# Shaping an antibody Fv against chorismate mutase

The target is chorismate mutase from Acinetobacter: MTHQKCNSLAEVRQQIDQIDRALIELVAARQAYVDQAVAFKSSRAEAPAPQRVEQVIAQVRQHAEAFSADADLVEKLYRQMIQHFIERELEHLPD

The starting Fv, numbered sequentially along each chain: VH: QVQLVQSGAEVKKPGASVKVSCKAFGYTFNIPVIHWVRQAPGQGLEWVGWIYINKGKTNYAQKFQGRVTMTRDTSISTAYMELSRLRSDDTAVYYCARLELTRLRFDIWGQGTMVTVSS VL: DIQMTQSPSSVSASVGDRVTIACRASESVESWLNWYQQRPGKAPQLLIYAANFLHSGVPSRFSGSGSGTDFTLTINSLQPEDFATYYCQQLNLRSSTFGGGTKLEIK

Co-folded model of the target and the binder:
Amino acid sequence: MTHQKCNSLAEVRQQIDQIDRALIELVAARQAYVDQAVAFKSSRAEAPAPQRVEQVIAQVRQHAEAFSADADLVEKLYRQMIQHFIERELEHLPD
Amino acid sequence: QVQLVQSGAEVKKPGASVKVSCKAFGYTFNIPVIHWVRQAPGQGLEWVGWIYINKGKTNYAQKFQGRVTMTRDTSISTAYMELSRLRSDDTAVYYCARLELTRLRFDIWGQGTMVTVSS
Amino acid sequence: DIQMTQSPSSVSASVGDRVTIACRASESVESWLNWYQQRPGKAPQLLIYAANFLHSGVPSRFSGSGSGTDFTLTINSLQPEDFATYYCQQLNLRSSTFGGGTKLEIK
């Protein structure tokens, strides 16, 4: 992927700001589908499937490498995001 | 490295209560859930319950319902387990353990707290 | 409640042996099964999570297999430090259950 060459710090910051907006839109979209998935889970499986979590991490690390992003950073971000959704599930466990 | 350090051994009489602490040490770290597990001398591991640190929600094994209370103080990174109306068969080592949520495992354990209940 | 049954309750073996320990759940736990090692006087230590994933730093002579109700821990080429008690654990967000343990003794 070719990135725009900038001529000033202001131009750099403008490009980052646009990217951040798009990133948050994608995070919101991802959250919406994660929320839909809850309705389709087996009612007996109260926890996320660990095999699926590890599969997601492996996939995003592979994407990070393919796009020349820092795979360790991407994994850290995804584990925090996944942990957040698991905490929400735990908060809403029926008594 | 993250460590869980528990309070010292306790000797109690039947009918008393005990409160065991479990303090987290290390660099800044979010420990979202602490589980408690006990082990009577010469016996296996027995799950007691858990506490969700951020909101204080708890769940206890049915055997301990009404006798166990788990709390936390986030300002000092410490979880507590209190067991009341002690009896001799509550004599055990009590462990705290971190539940690591994305892999669903107890990856960090406290060193254990021996609680002895005798007349 | 899910019951976890370990077998055997004890096993005698020699350094270099291959040992297999079984764990059976009373109902399907899919792959939510962990294995722990406990040496005398010490807290348990994680060996395997999610049935077959090795925890960081655990030697490759340990392996786990199974899904549903039947699970196995295998130790290839036993070393002196492997003589300990082993526990399986079912774990989800609601609760947890441990097996009764398997004591591995030197022959």
């Amino acid at each position: 992927m070719t990135h725009q060459k900038c001529n000033s710090l202001a131009e750099v910051r403008q490009q980052i700001d646009q990217i951040d907006r798009a990133l948050i839109e994608l995070v919101a979209a991802r959250q919406a589908y994660v929320d839909q998935a809850v309705a389709f889970k087996s009612s007996r499986a109260e926890a996320p499937a660990p095999q699926r979590v590890e599969q997601v991490i492996a996939q995003v690390r592979q994407h990070a490498e393919a796009f020349s992003a820092d795979a360790d950073l991407v994994e850290k971000l995804y584990r925090q995001m996944i942990q957040h959704f698991i905490e929400r599930e735990l908060e809403h466990l029926p008594d | 490295q993250v460590q869980l350090v528990q309070s010292g051994a306790e000797v109690k009489k039947p009918g008393a209560s005990v409160k065991v602490s479990c303090k987290a040490f290390g660099y800044t770290f979010n420990i979202p859930v602490i589980h408690w597990v006990r082990q009577a001398p010469g016996q296996g591991l027995e799950w007691v319950g858990w506490i969700y640190i951020n909101k204080g929600k708890t769940n206890y094994a049915q055997k301990f319902q009404g006798r166990v209370t788990m709390t936390r103080d986030t300002s000092i990174s410490t979880a507590y387990m209190e067991l009341s109306r002690l009896r001799s068969d509550d004599t055990a080592v009590y462990y705290c353990a971190r539940l690591e949520l994305t892999r669903l495992r107890f990856d960090i354990w406290g060193q254990g707290t021996m609680v002895t209940v005798s007349s | 409640d899910i019951q976890m049954t370990q077998s055997p309750s004890s096993v005698s073996a020699s350094v270099g042996d291959r040992v297999t320990i079984a764990c059976r759940a009373s109902e399907s736990v899919e792959s939510w099964l962990n294995w722990y090692q406990q040496r005398p006087g010490k807290a348990p230590q994680l060996l395997i999570y999610a049935a077959n994933f090795l925890h960081s730093g655990v030697p490759s002579r340990f392996s786990g297999s199974g899904s549903g109700t039947d699970f196995t821990l295998t130790i290839n080429s036993l070393q002196p430090e492997d003589f300990a008690t082993y526990y399986c654990q079912q774990l989800n967000l609601r609760s947890s259950t441990f097996g009764g343990g398997t004591k591995l003794e030197i022959k």

Every structure and outcome here is a computed prediction, not an experimental measurement.

## CDR-H2 and the VL loops

Design 1 changes VH asparagine 30 to threonine in CDR-H1 and VH lysine 57 to histidine in CDR-H2. It is predicted to weaken binding relative to the start. VH Lys57 hydrogen-bonds to the backbone of target Leu90, Glu91 and Leu93, where a helix ends, whereas the shorter histidine bonds only to Glu91. Lost reach is a plausible cause, although VH Thr30 also gives up faint contact with target Gln83 and Glu87.

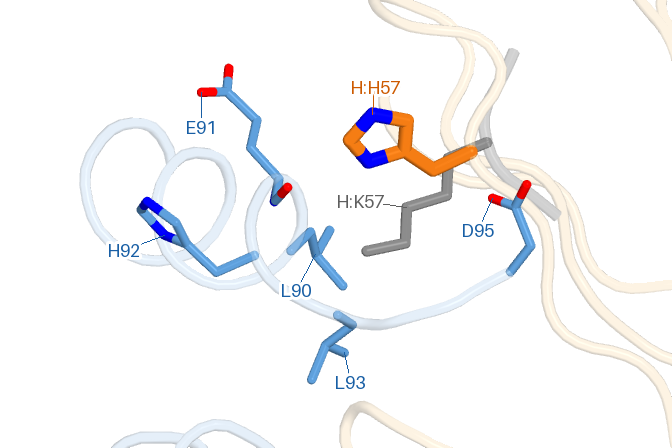
VH lysine 57 (gray) to histidine (orange), with target residues including Leu90, Glu91 and Leu93 in blue. The close-ups each come from a single predicted structure, whose polar contacts are dashed; some don't hold up in repeat predictions, and the text doesn't count them.

Design 2 takes VH tyrosine 52 to leucine in CDR-H2 and VH leucine 104 to alanine in CDR-H3. Expected affinity is about the same, and neither edit is kept. VH Leu52 still lies against target Glu87, Leu90 and Glu91 but cannot make tyrosine's hydrogen bonds, while the small VH Ala104 loses target Ala47. New salt bridges, from VH Lys57 to target Asp95 and VH Arg103 to target Glu75, may compensate.

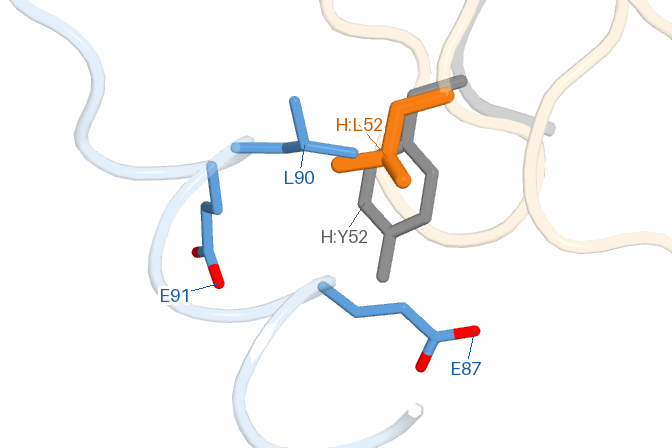
VH tyrosine 52 to leucine, beside target Glu87, Leu90 and Glu91.

Design 3 pairs VH proline 32 to serine in CDR-H1 with VL tryptophan 32 to tyrosine in CDR-L1. It is roughly level by the score, so the start stays. VL Tyr32 adds hydrogen bonds to target Glu46 and the backbone of Ala47 and Ala49. Perhaps offsetting this, VH Ser32 loses proline's contact with target Glu87, and VH Lys55 loses its salt bridge to target Glu91.

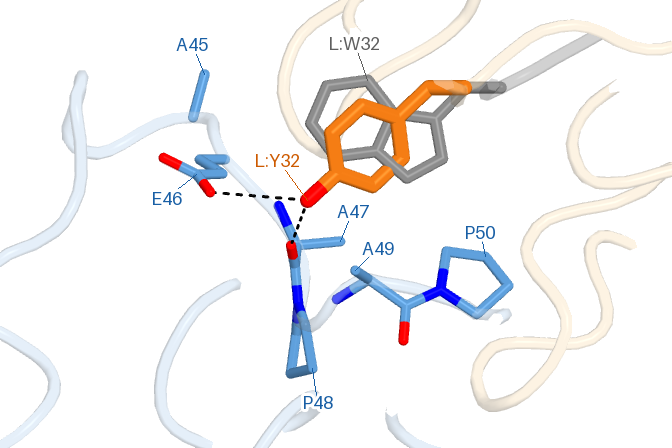
VL tryptophan 32 to tyrosine, along target Ala45 through Pro50.

Design 4 changes VH lysine 55 to histidine in CDR-H2 and VL arginine 94 to isoleucine in CDR-L3. This is expected to reduce affinity greatly. Originally, VH Lys55 pairs with target Glu91 and VL Arg94 hydrogen-bonds to the backbone of target Pro94. Histidine is mostly neutral and isoleucine's side chain cannot hydrogen-bond, so both links may suffer, but the modelled complex is too uncertain to tell.

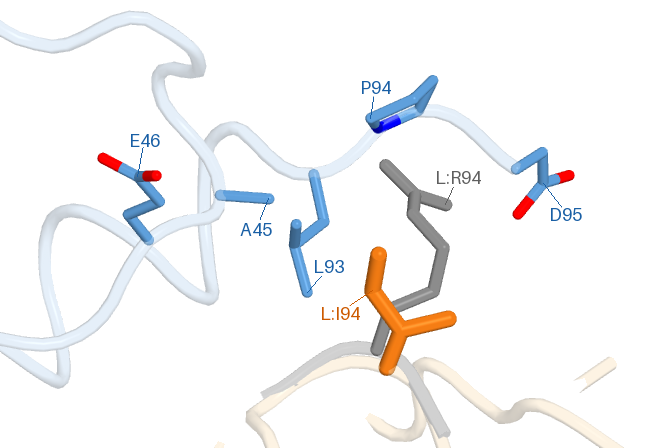
VL arginine 94 to isoleucine, with target Leu93, Pro94 and Asp95.

## CDR-H3 and the target helices

Design 5 combines VH lysine 55 to histidine with VH arginine 103 to glutamate, and is inferior by the score. VH His55 holds target Glu91 by a hydrogen bond in place of a salt bridge. In CDR-H3, VH Glu103 puts a negative charge beside target Glu54, arginine's former partner. Repulsion probably contributes, and neighboring VH Thr102 also loses its hydrogen bond to target Arg79.

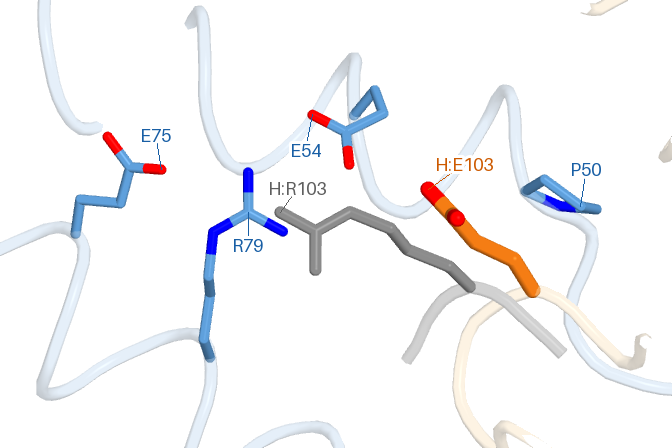
VH arginine 103 to glutamate, with target Glu54, Glu75 and Arg79.

Design 6, with VH asparagine 30 to serine and VH leucine 101 to alanine, is predicted to weaken binding sharply. VH Asn30 only grazes the target, whereas VH Leu101 in CDR-H3 rests on target Gln83 and Ile86. Alanine may leave a gap against that helix, though no reliable arrangement emerges to confirm it.

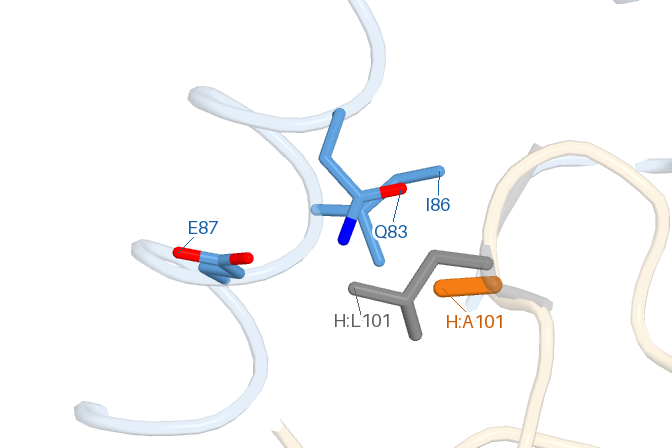
VH leucine 101 to alanine, with target Gln83, Ile86 and Glu87.

## Around target Glu87 and Gln51

Design 7 changes VH asparagine 54 to lysine in CDR-H2 and VL serine 31 to aspartate in CDR-L1. It is expected to enhance affinity and replaces the start as the best design so far. VH Lys54 turns a hydrogen bond with target Glu87 into a salt bridge, and VL Asp31 sits more closely against target Gln51 than serine does. Elsewhere, VH Arg103 pairs with target Glu75 and VL Tyr49 meets target Glu54. Charge matching may explain the gain, but both edits arrive together.

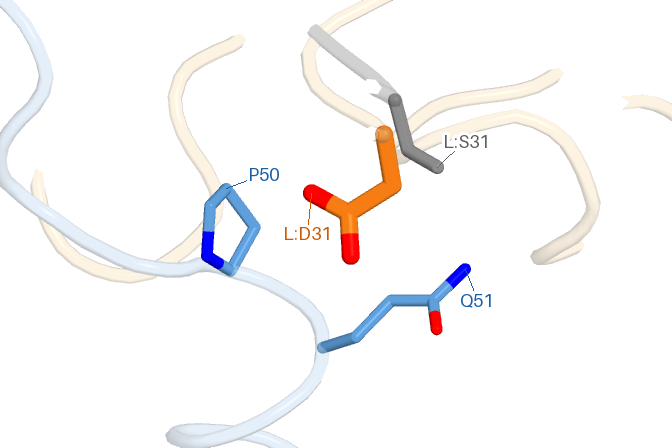
VL serine 31 to aspartate, beside target Pro50 and Gln51.

Design 8 adds VH leucine 101 to isoleucine and, in the framework, VL tyrosine 49 to lysine. The pair is expected to hurt. VH Ile101 keeps target Gln83 and Ile86 but loses Glu87, which leucine reaches in design 7. VL Lys49 gives up the ring's contact with target Glu54 and forms no salt bridge in return: an opposite charge nearby does not guarantee pairing.

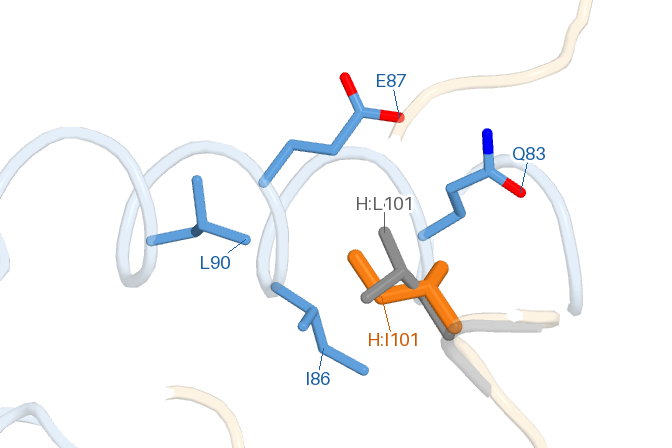
VH leucine 101 to isoleucine, with target Gln83, Ile86 and Glu87.

Design 9 combines VH leucine 101 to isoleucine with the reversal of VL aspartate 31 to serine. By the score, it is inferior to design 7. Here isoleucine keeps leucine's partners, and VL Ser31 even hydrogen-bonds to target Gln51. The cost may lie elsewhere, as VL Tyr49 leaves target Glu54 and the VL Ala50 backbone loses its hydrogen bond to target Gln51.

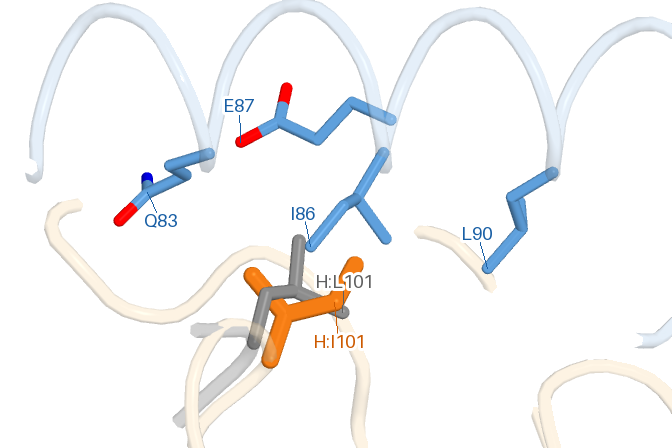
VH leucine 101 to isoleucine, facing target Gln83, Ile86, Glu87 and Leu90.

Design 10 takes VH leucine 101 to tyrosine and, in CDR-L3, VL asparagine 92 to tryptophan. Binding is predicted to weaken greatly. VH Tyr101 retains leucine's partners, while VL Trp92 trades faint contact with target Ala45 and Glu46 for packing against Arg44. VL Tyr49 loses target Glu54 and VL Leu93 loses target Ala47, suggesting that the added bulk disturbs the surrounding fit.

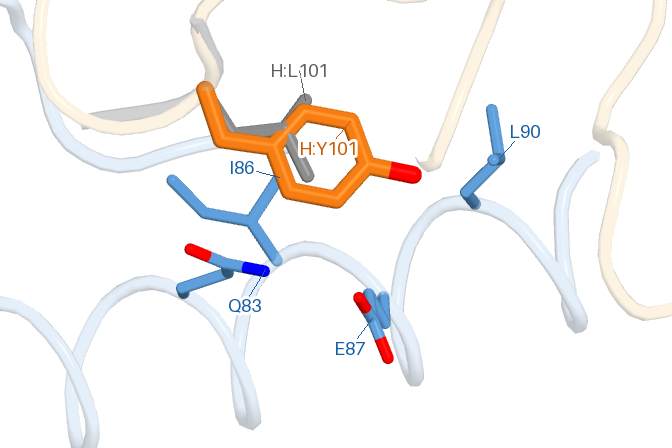
VH leucine 101 to tyrosine, with target Gln83, Ile86 and Glu87.

Design 11 joins VH lysine 57 to histidine with VH leucine 101 to isoleucine. It is expected to reduce affinity, leaving design 7 in place. VH His57 touches target Glu91 but makes none of lysine's hydrogen bonds to the backbone. VH Ile101, which branches closer to the main chain than leucine, loses target Glu87. Either loss could matter.

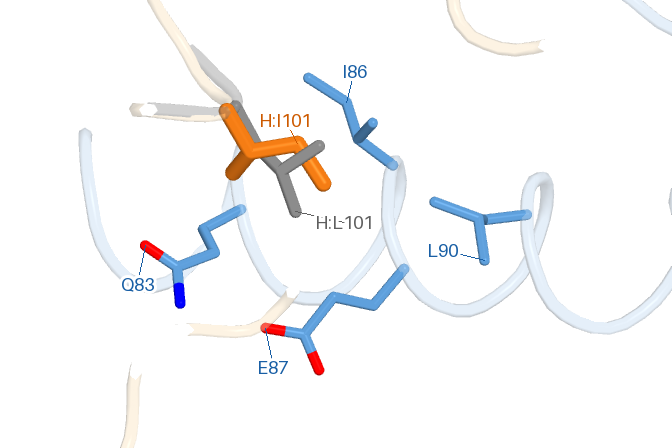
VH leucine 101 to isoleucine, near target Gln83, Ile86, Glu87 and Leu90.

## The target loop around Pro48

Design 12 changes VH leucine 104 to asparagine and, in CDR-L2, VL alanine 51 to leucine. It is superior by the score, and both edits carry forward. VH Leu104 touches target Pro50 in design 7, and asparagine extends that contact to Pro48. VL Leu51, like alanine, only brushes target Gln51. Meanwhile, VL Trp32 shifts toward target Ala47 and VL Glu27 gains a salt bridge with target Arg44, so the benefit may come from a broader resettling around this loop.

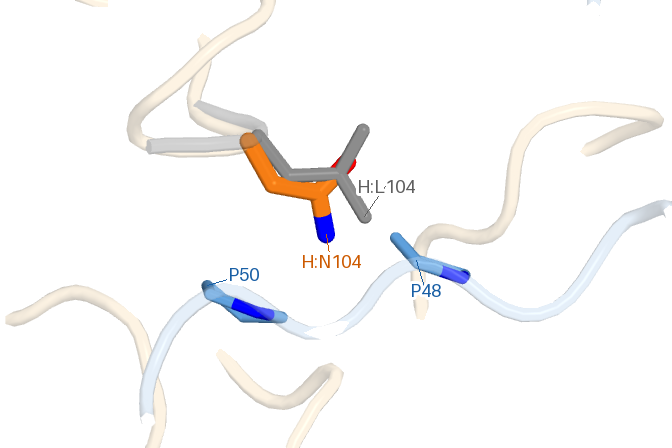
VH leucine 104 to asparagine, beside target Pro48 and Pro50.

Design 13 takes VL glutamate 30 to glutamine in CDR-L1 and VL leucine 93 to methionine in CDR-L3. Predicted binding is essentially unchanged, and design 12 stays. VL Gln30 gains only slight contact with target Glu46. VL Met93 keeps target Leu90 but exchanges Glu46 and Ile86 for Ala45 and Pro48, apparently an even trade between hydrophobic side chains.

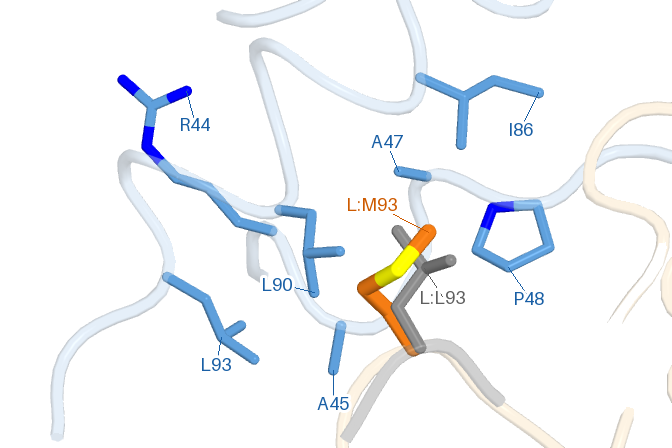
VL leucine 93 to methionine, among target Ala45, Pro48, Ile86 and Leu90.

Design 14 changes VH arginine 105 to threonine in CDR-H3 and VL tryptophan 32 to lysine. It is predicted to strengthen binding and becomes the best design so far. Neither residue at VH 105 engages the target steadily. VL Lys32, like tryptophan, lies against target Ala47 and Pro48 and hydrogen-bonds to the Pro48 backbone. VL Leu93 gains target Ala47 and Glu89, but VH Arg103 loses its salt bridge to target Glu54. These contacts do not clearly explain the gain.

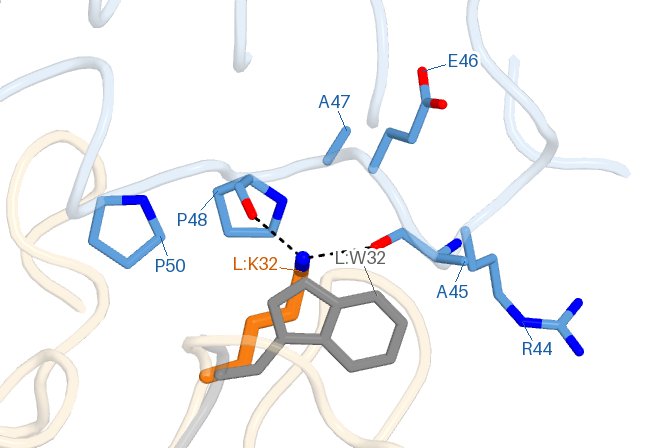
VL tryptophan 32 to lysine, with target Glu46, Ala47 and Pro48.

## Aromatic side chains in VH and VL

Design 15, with VH tyrosine 52 to isoleucine and VH arginine 103 to tyrosine, is expected to hurt badly. VH Ile52 loses the hydrogen bonds to target Glu87 and Glu91, and VH Lys54 and Lys55 lose their salt bridges to the same residues. VH Tyr103 hydrogen-bonds to target Arg79 but forfeits the salt bridge to Glu75. Since design 2 tolerates leucine at VH 52, isoleucine's shape or the lost arginine may matter more than the missing hydroxyl.

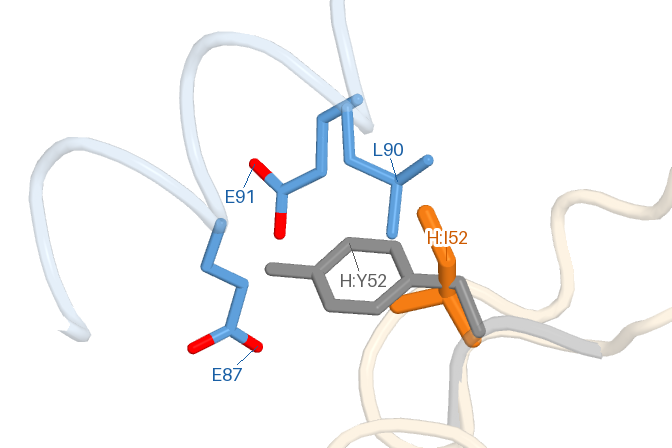
VH tyrosine 52 to isoleucine, beside target Glu87, Leu90 and Glu91.

Design 16 changes VL aspartate 31 to arginine and VL tyrosine 49 to proline. It is far inferior by the score. VL Arg31 still touches target Gln51 but loses aspartate's hydrogen bond to that residue's backbone, along with the contact with Pro50. VL Pro49 no longer reaches target Glu54, and its rigid ring may also distort the approach to CDR-L2.

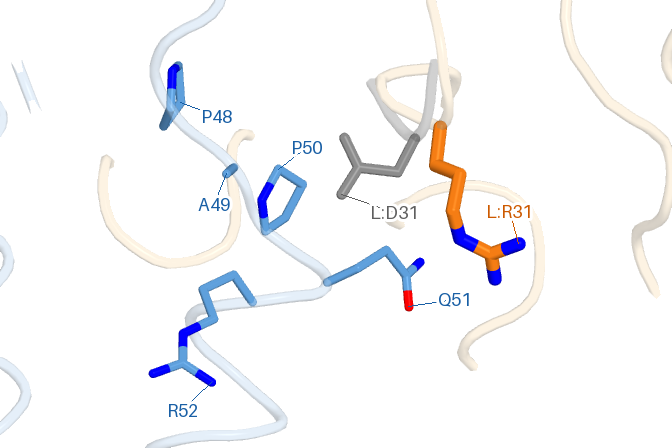
VL aspartate 31 to arginine, along target Pro48 through Arg52.

Design 17 pairs VH tryptophan 50 to valine in CDR-H2 with VH leucine 101 to isoleucine. A large reduction in affinity is expected. VH Ile101 keeps leucine's partners, but the small VH Val50 loses tryptophan's contact with target Leu90. VH Tyr52 also loses its hydrogen bonds to target Glu87 and Glu91, which suggests that tryptophan helps position its neighbor.

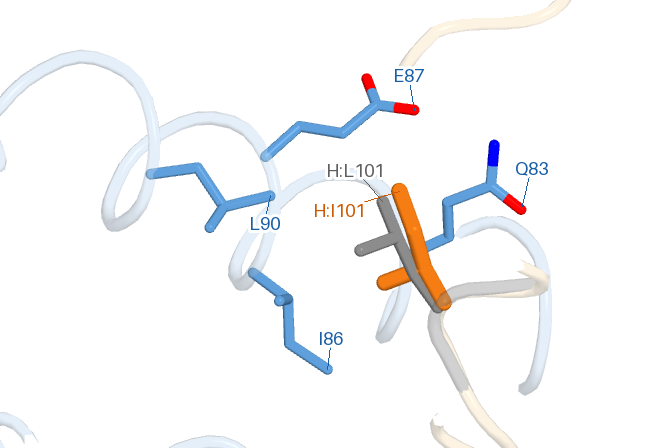
VH leucine 101 to isoleucine, alongside target Gln83, Ile86, Glu87 and Leu90.

## The whole interface

Design 14 is the overall best, far superior to the start by the score. It carries VH Lys54, Asn104 and Thr105 with VL Asp31, Lys32 and Leu51.

Its sequence: VH: QVQLVQSGAEVKKPGASVKVSCKAFGYTFNIPVIHWVRQAPGQGLEWVGWIYIKKGKTNYAQKFQGRVTMTRDTSISTAYMELSRLRSDDTAVYYCARLELTRNTFDIWGQGTMVTVSS VL: DIQMTQSPSSVSASVGDRVTIACRASESVEDKLNWYQQRPGKAPQLLIYALNFLHSGVPSRFSGSGSGTDFTLTINSLQPEDFATYYCQQLNLRSSTFGGGTKLEIK

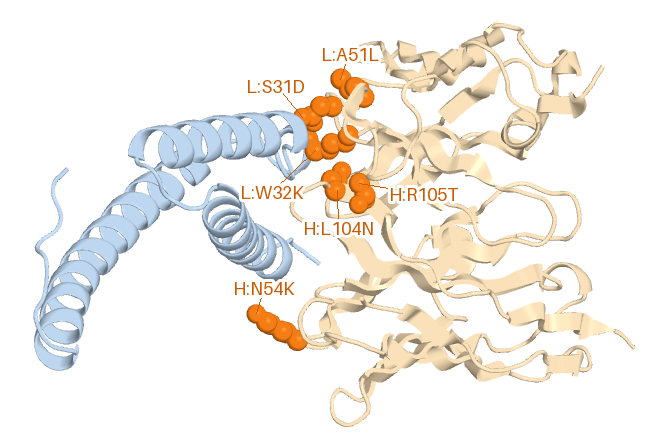
The final complex, with the target pale blue, the Fv pale orange and side chains that differ from the start as orange spheres.

The predictions favor positive, hydrogen-bonding side chains facing the target's acidic helix: VH Lys54 at target Glu87, VH Lys55 at target Glu91, VH Arg103 at target Glu75, and VH Lys57 at the backbone where the helix ends. They also favor close packing along that helix, with a large aromatic at VH 50, tyrosine or possibly leucine at VH 52, leucine at VH 101, and leucine or methionine at VL 93. Across target Ala47 to Glu54, the preferred combination is more polar, with VH Asn104, VL Asp31 and VL Lys32 accompanying the ring of VL Tyr49.

The predictions disfavor designs that put histidine at VH 55 or 57, remove the positive charge at VH 103, shrink VH Trp50, or replace VH Leu101 or VL Tyr49. Designs with arginine at VL 31, tryptophan at VL 92 or isoleucine at VL 94 also fare poorly. Because every design changes two residues at once, each single-position preference remains an inference.